User: The target is the addiction module toxin RelE, from Eggerthellaceae.

Target sequence: MSAGNQRFKVRFFNAAAARDYQSLDGSMKKLVDVGLAKLRVRADEIGKPLGGSLASCKELKYRNAGIRVVFRIVDDVVEILEVVEIVAIGRRDKGEVFSKAERRLERGED

Starting binder: QISPDDLEDLIFELEPLLEVAQDAARRNPRARRIVDAMRRRVRRQARLARRFAHTARRRRRFARWFNSAIERGQALLRRLQ

Predicted structure:
């Protein structure tokens, strides 16, 4: 198995994470879809590591579109923990980025 | 300050944007030529940035180019949808 052919299954961690994705407008969904397709091929090579309580996670960052996709890799499965669209700039709103991912990891699927 | 990782973030964002635009343009030969040309320019600029953006001044110059390219790609995609 070569590194260029490594393949991952991509899933949403839970229904709430899937709803994050479904709440995006169609053009944003298309951008995220391409990112998820890249994760299926090379999730171990892309994305930025996160820290703190999310140290096991990475993010895909769409800087100009204002979208972040929080994910982690467990064996050959990529779990999407949160998709966030930042549509307004607020100091407190910025401080709450990824709080959903933290809560979802703490609670698990059950 | 623009770090090397910041440049890679911008390059990453361009890839899905232009792939979506290419798909939207698949039945429009004129639009397809425009998207293809933009993809070639982005690939060239990414190679140059990875090879030559060793100073903060150069990284800022490349970042301006990539931000402008993202804006142009977004505008093109809006016209195609």
């Amino acid at each position: 198995m070569s590194a260029g052919n490594q393949r991952f299954k991509v899933r949403f961690f839970n229904a709430a994470a899937a709803r994050d994705y479904q709440s995006l407008d169609g053009s944003m969904k298309k951008l995220v879809d391409v990112g998820l397709a890249k994760l299926r091929v090379r999730a171990d090579e892309i994305g930025k590591p996160l820290g703190g309580s999310l140290a096991s996670c990475k993010e895909l960052k769409y800087r100009n579109a204002g979208i972040r996709v929080v994910f982690r890799i467990v064996d050959d499965v990529v779990e999407i923990l949160e998709v966030v669209e930042i549509v307004a700039i607020g100091r407190r709103d910025k401080g709450e980025v990824f709080s959903k991912a933290e809560r979802r990891l703490e609670r698990g699927e059950d | 300050q623009i770090s090397p990782d910041d440049l890679e973030d911008l390059i990453f964002e361009l890839e899905p944007l232009l792939e979506v635009a290419q798909d939207a343009a698949r039945r429009n030969p004129r639009a397809r030529r425009i998207v293809d040309a933009m993809r070639r320019r982005v690939r060239r600029q990414a190679r140059l940035a990875r090879r030559f953006a060793h100073t903060a001044r150069r990284r800022r110059r490349f970042a301006r180019w990539f931000n402008s390219a993202i804006e142009r790609g977004q505008a093109l995609l809006r016209r195609l949808q």

Model: Every structure and binding outcome here is a computer prediction, not a measurement.

User: The first variant makes the edits Glu13Leu and Pro16Met in the binder's first helix. The starting design, our template, has no reliable placement on the target, so neither old residue has known contacts. Is this bad news for binding?

Model: Yes, predicted binding suffers, and the template stays. Removing a proline often helps a helix, but this pair of greasy replacements yields no defined interface.

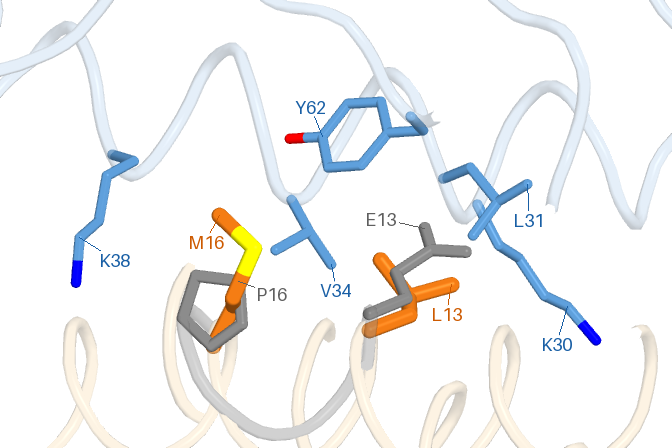
Glu13Leu and Pro16Met near target Leu31, Val34 and Tyr62, with the old binder laid onto the new pose, old side chains gray, new ones orange and target residues blue. Dashes in these pictures mark polar contacts in a single prediction; the text counts only contacts that most of the models share.

User: Are Asp9Glu and Leu17Met, also at first-helix positions with no known partners, deleterious?

Model: Yes, they are predicted to be, and are dropped. Both keep their chemical character while gaining length, and no dependable contacts emerge to explain the loss.

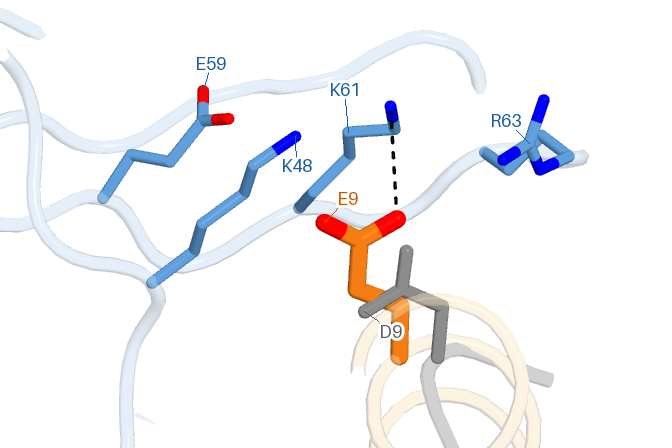
Asp9Glu near target Lys48, Lys61 and Arg63.

User: After Asp6Asn, Glu13Arg and Val20Ala in the same helix, how well does the binder bind?

Model: Probably less well than the template, and its placement stays uncertain. The helix loses two acids and gains a base, which may sit poorly with a target rich in lysine and arginine.

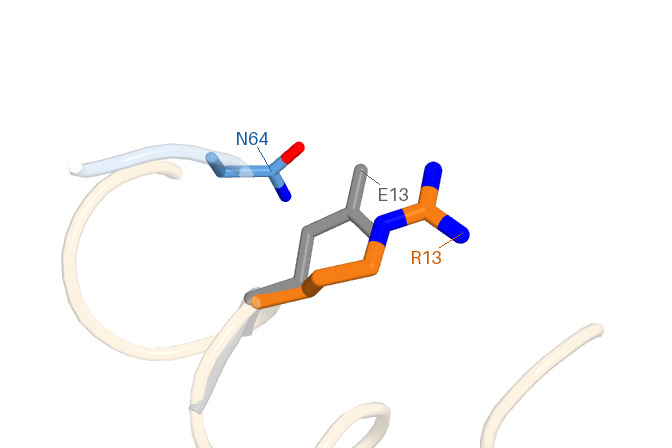
Glu13Arg near target Asn64, with the old binder laid onto the new pose.

User: Do Gln1Ser, at the binder's tip, and Gly73Ala, in its third helix, weaken or strengthen the grip?

Model: Neither; the predicted grip is essentially unchanged, so the template stands. Alanine generally suits a helix better than glycine, but the binder still finds no definite site.

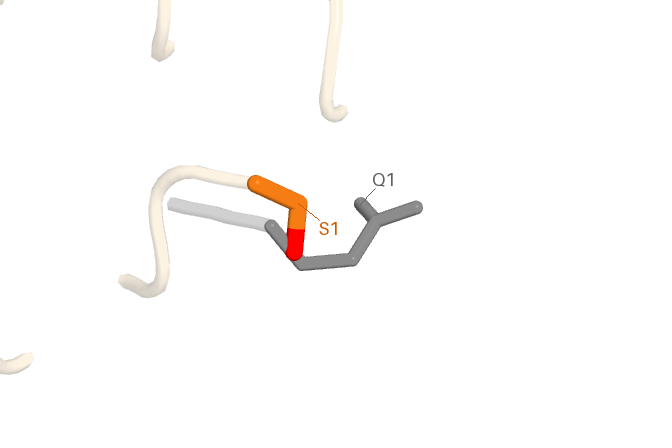
Gln1Ser, with no target residue close enough to draw.

User: Is it bad news to combine Arg41Glu in the binder's second helix with Trp65Arg in its third?

Model: No, the prediction is neutral, and neither is kept. A charge reversal and a lost aromatic ring make little net difference to a binder that remains unplaced.

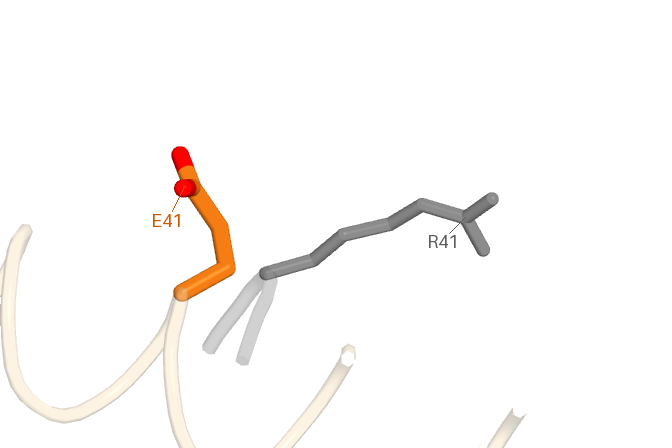
Arg41Glu, with no target residue within drawing range.

User: Back in the first helix, still without assigned contacts, are Asp5Tyr and Leu17Ile deleterious?

Model: Yes, in the prediction, so they are discarded. The lost charge or isoleucine's weaker taste for helices could matter, but no trustworthy pose separates them.

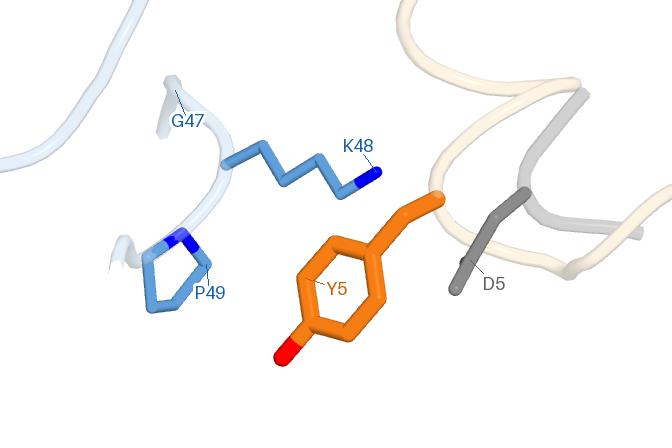
Asp5Tyr near target Gly47, Lys48 and Pro49.

User: After Asp9Trp, Glu13Tyr and Val20Ile, how well does it bind?

Model: Probably less well than the template, which remains. Aromatic rings offer more surface to bury than the acids they replace, yet the extra bulk brings no convincing fit.

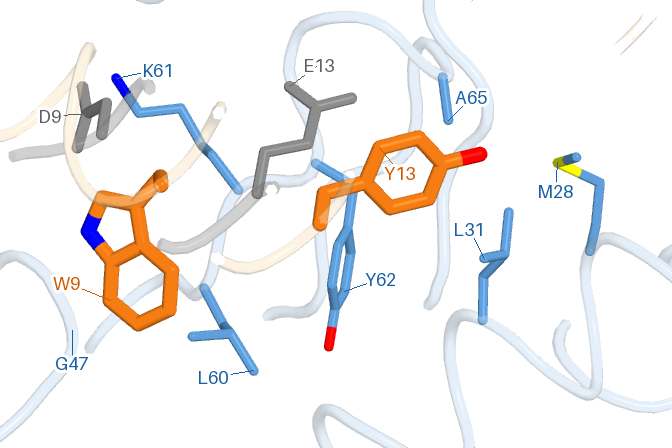
Glu13Tyr and Asp9Trp near target Leu31, Leu60, Lys61 and Tyr62.

User: Do Asp9Ser and Val20Ser weaken or strengthen the grip?

Model: They are predicted to weaken it, and are left behind. The binder gives up a charge and a small hydrophobic group, and where it sits is still unresolved.

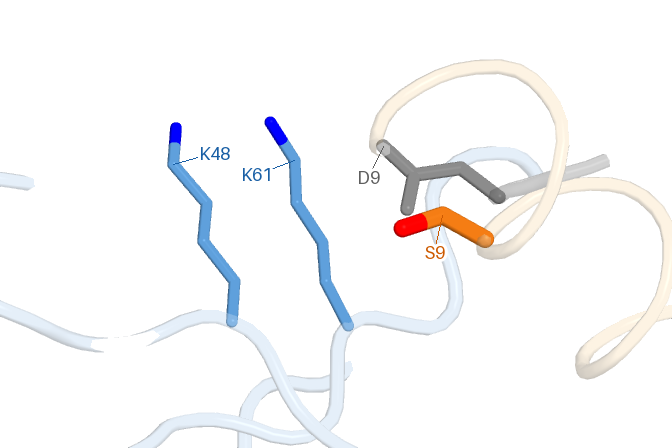
Asp9Ser near target Lys48 and Lys61.

User: Are Glu15Thr and Val20Met, further along that helix, bad news?

Model: Yes, computed binding suffers, and the template holds. Another acid is gone, though without a credible pose the blame could lie with either edit.

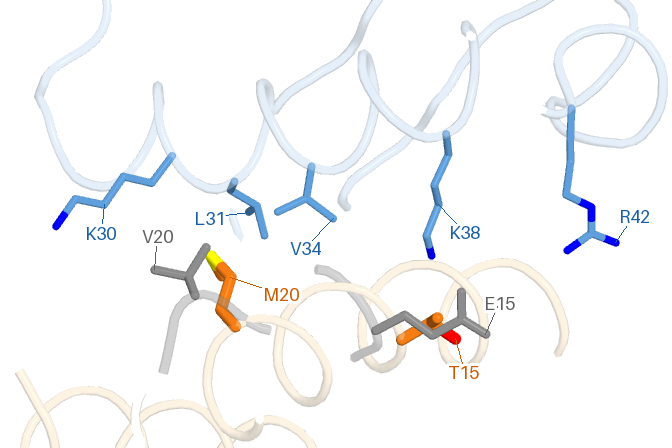
Val20Met and Glu15Thr near target Lys30, Leu31, Val34 and Lys38.

User: Are Phe12Leu, Glu13Leu and Glu15Ile deleterious together?

Model: Yes, they are predicted to hurt, and none is kept. Trading a ring and two acids for aliphatic side chains does not anchor the binder, so greasiness alone seems insufficient.

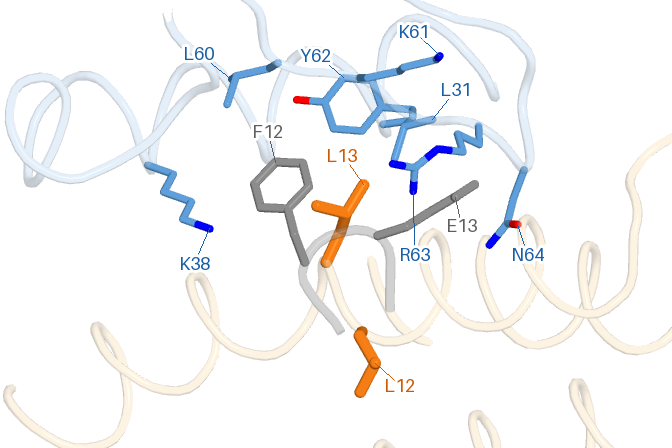
Glu13Leu and Phe12Leu near target Lys38, Leu60, Tyr62 and Asn64.

User: After Asp5Asn, Asp9Gly and Glu13Arg, how well does it bind?

Model: Probably less well, so the template is unchanged. No firm contacts appear; the lost negative charge and a helix-loosening glycine are both plausible causes.

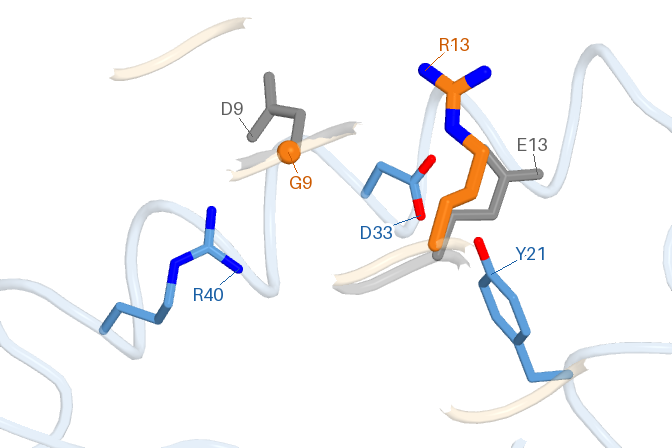
Glu13Arg and Asp9Gly near target Tyr21, Asp33 and Arg40, with the old binder laid onto the new pose.

User: Do Asp5Ser, Leu17Arg and Glu19Arg weaken or strengthen the grip?

Model: The modelled grip weakens, and they are set aside. The pose is again unreliable, but the result fits the idea that this target disfavors a more positive first helix.

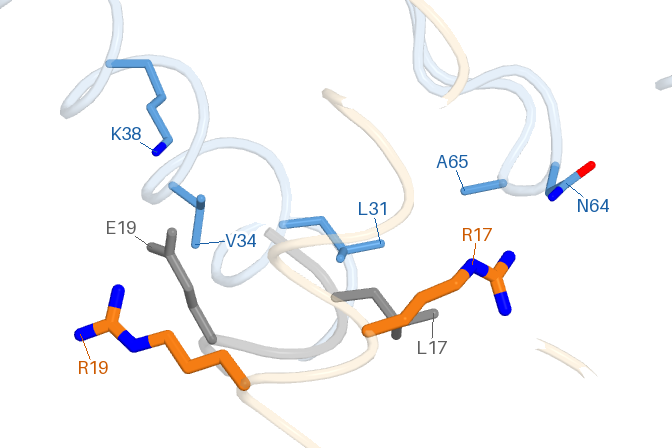
Glu19Arg and Leu17Arg near target Leu31, Val34, Lys38 and Asn64.

User: Are Pro16Ala in the first helix and Asp36Arg in the second, neither with known contacts, bad news?

Model: No, good news: predicted binding rises greatly, and this variant becomes the template. The binder now has a defined pose, with Ala16 resting against target Val34 and Arg36 making no lasting target contact. Alanine restores the backbone hydrogen bond that proline cannot donate, and may regularize the helix without the bulk of the methionine tried earlier. That is an inference, since neither edit appears alone.

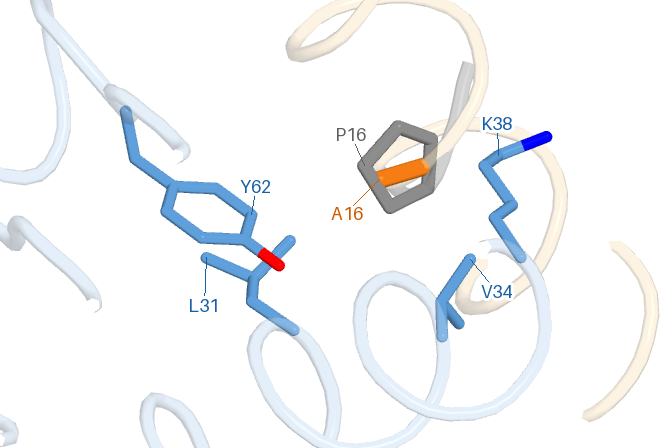
Pro16Ala near target Leu31, Val34, Lys38 and Tyr62.

User: In this template, Asp9 lies against target Lys48 and Lys61, forming a salt bridge with Lys48, while Ala16 meets Val34. Are Asp9Gln and Ala16Leu deleterious?

Model: Yes, severely in the prediction, and both are dropped. Gln9 hydrogen bonds to the backbone of target Lys61 but loses the salt bridge, and Leu16 reaches target Tyr62 as well as Val34. Binder Glu8 gains a salt bridge to target Arg42, but Asp5 leaves target Lys48, and Glu13 loses its contact with target Tyr62 and its bond to the Asn64 backbone. Leucine may wedge the helix out of position, though the lost charge could also matter.

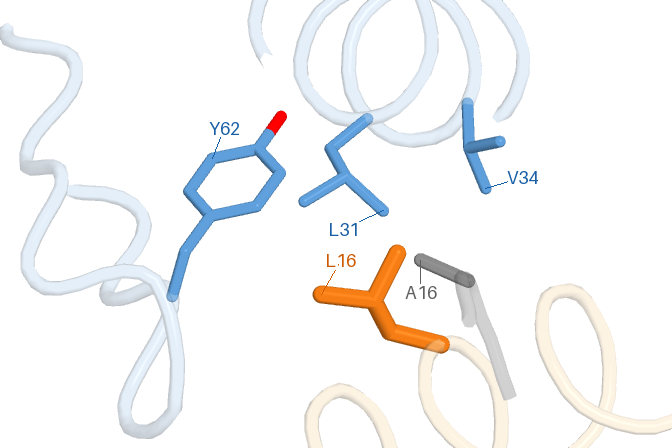
Ala16Leu near target Leu31, Val34 and Tyr62.

User: Binder Glu13 lies along target Tyr62, Arg63 and Asn64, hydrogen bonding to the backbone of Arg63, Asn64 and Ala65 and to the Asn64 side chain. Binder Asn67, in the third helix, grazes Asn64. After Glu13Asp and Asn67Gln, how well does it bind?

Model: Probably far less well, so the template stays. Asp13 keeps the same neighbors but loses the bonds to the Ala65 backbone and the Asn64 side chain, and Gln67 has no steady contact. New salt bridges from binder Asp9 to target Lys61 and Arg63 do not compensate. Aspartate, one carbon shorter, likely cannot reach the whole loop, although the second edit may contribute.

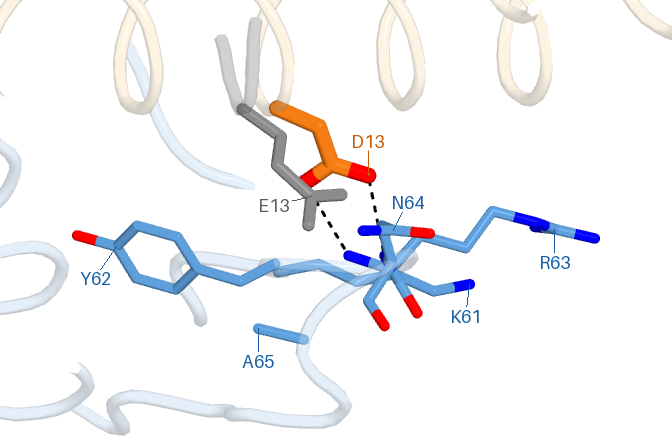
Glu13Asp near target Tyr62, Arg63, Asn64 and Ala65.

User: Binder Ile34, in the second helix, and Arg64 and Glu71, in the third, make no steady target contact. Do Ile34Arg, Arg64Asp and Glu71Arg weaken or strengthen the grip?

Model: They strengthen the predicted grip, and all three enter the template. None of the new residues engages the target consistently, so contacts do not explain the gain. An indirect effect on the binder's fold or charge distribution is possible.

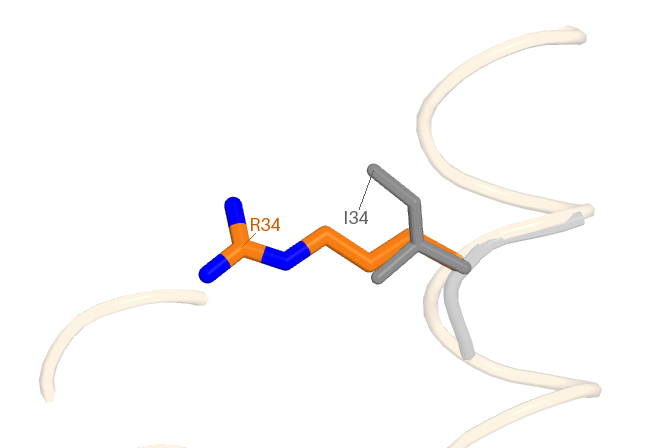
Ile34Arg, with no target residue near enough to show.

User: Binder Ile2, near the tip, and Gly73 have no regular target partner, while Gln74 brushes target Asn64. Are Ile2Tyr, Gly73Ala and Gln74Asn bad news?

Model: No, predicted binding is about the same, and the template is retained. Tyr2 just grazes target Arg63, Ala73 and Asn74 have no steady contact, and binder Glu13 loses its bond to the Asn64 side chain. These positions appear peripheral, and that one bond may be dispensable.

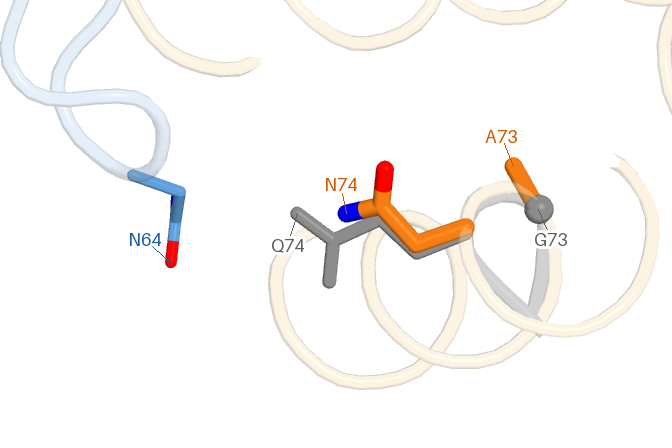
Gln74Asn and Gly73Ala near target Asn64.

User: Binder Phe12 nestles against target Gly35, Lys38, Leu60 and Tyr62, Ala16 against Val34, and Val20 against Lys30 and Leu31. Are Phe12Ile, Ala16Tyr and Val20Arg deleterious?

Model: Yes, the predicted loss is large, and none is kept. The binder no longer has a dependable pose. Isoleucine may underfill the ring's site, tyrosine may crowd Val34, and arginine brings positive charge toward Lys30, but their effects cannot be separated.

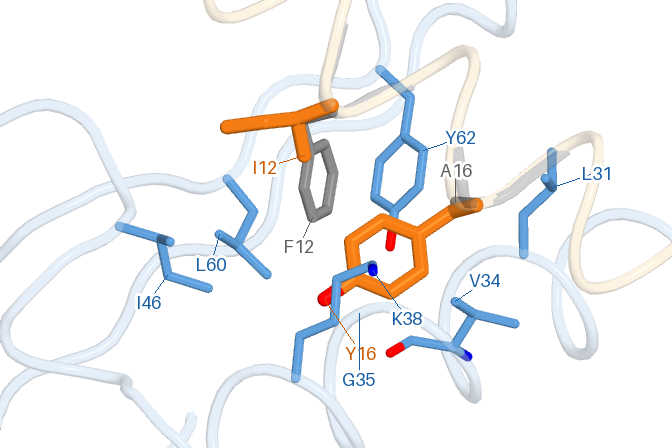
Phe12Ile and Ala16Tyr near target Val34, Gly35, Leu60 and Tyr62, with the variant laid onto the earlier design's pose.

User: The template's Glu13 bonds to the target loop from Arg63 to Ala65, and its Ala16 touches Val34. After Glu13Gln and Ala16Met, how well does it bind?

Model: Probably far less well, and the template stays. Again the defined pose vanishes. Glutamine keeps the length but not the charged carboxylate, a strong acceptor for backbone NH groups, while methionine adds bulk where space seems tight. Either could be responsible.

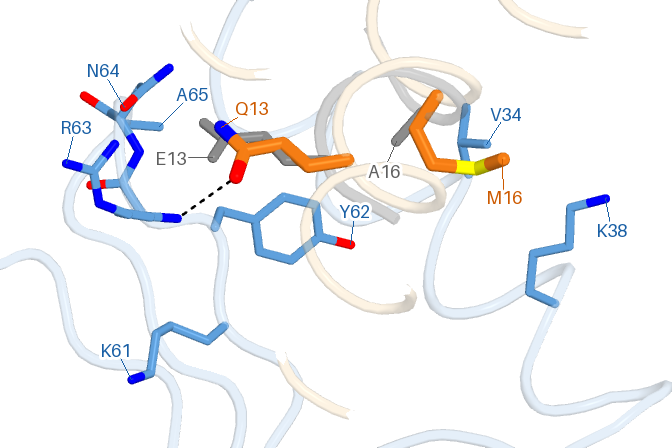
Glu13Gln and Ala16Met near target Val34, Tyr62, Arg63, Asn64 and Ala65.

User: Which design is best overall, and what does this target want?

Model: The best carries Pro16Ala, Ile34Arg, Asp36Arg, Arg64Asp and Glu71Arg. It has a well-defined modelled interface and is predicted to bind far better than the start.

Final binder: QISPDDLEDLIFELEALLEVAQDAARRNPRARRRVRAMRRRVRRQARLARRFAHTARRRRRFADWFNSAIRRGQALLRRLQ

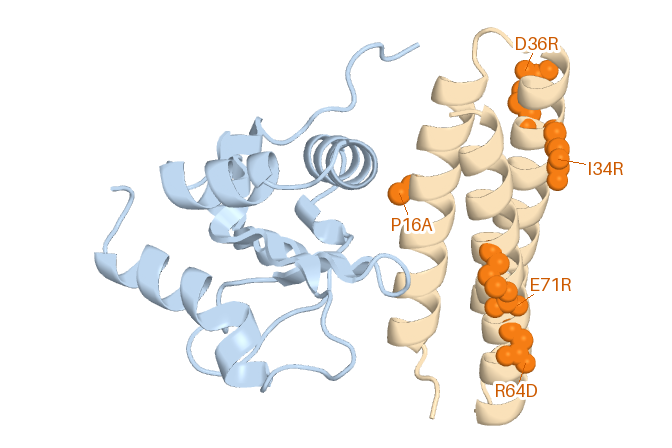
The whole final complex, with the target pale blue, the binder pale orange and side chains that differ from the start as orange spheres.

The predictions favor a binder whose first helix lies across the target's helix from Lys30 to Lys38 and its strand and loop from Leu60 to Ala65. At binder position 12, they favor phenylalanine, covering target Gly35, Lys38, Leu60 and Tyr62. At 13, they favor glutamate, with the reach and charge to bond to the backbone of target Arg63 through Ala65. At 16, they favor small, helix-friendly alanine against target Val34, and at 20, a compact hydrophobe such as valine against target Lys30 and Leu31.

Acids flank this core: binder Asp9 rests on target Lys61, and Glu19 touches target Val34 and forms a salt bridge with Lys38. From the third helix, binder Asn67 hydrogen bonds to target Asn64, and Ile70 leans against it.

Since every variant combines edits, these preferences are inferred. The predictions argue against proline or bulky side chains at 16, shortening or neutralizing Glu13, giving up Phe12 or Val20, and replacing the first helix's acids with greasy or positive residues.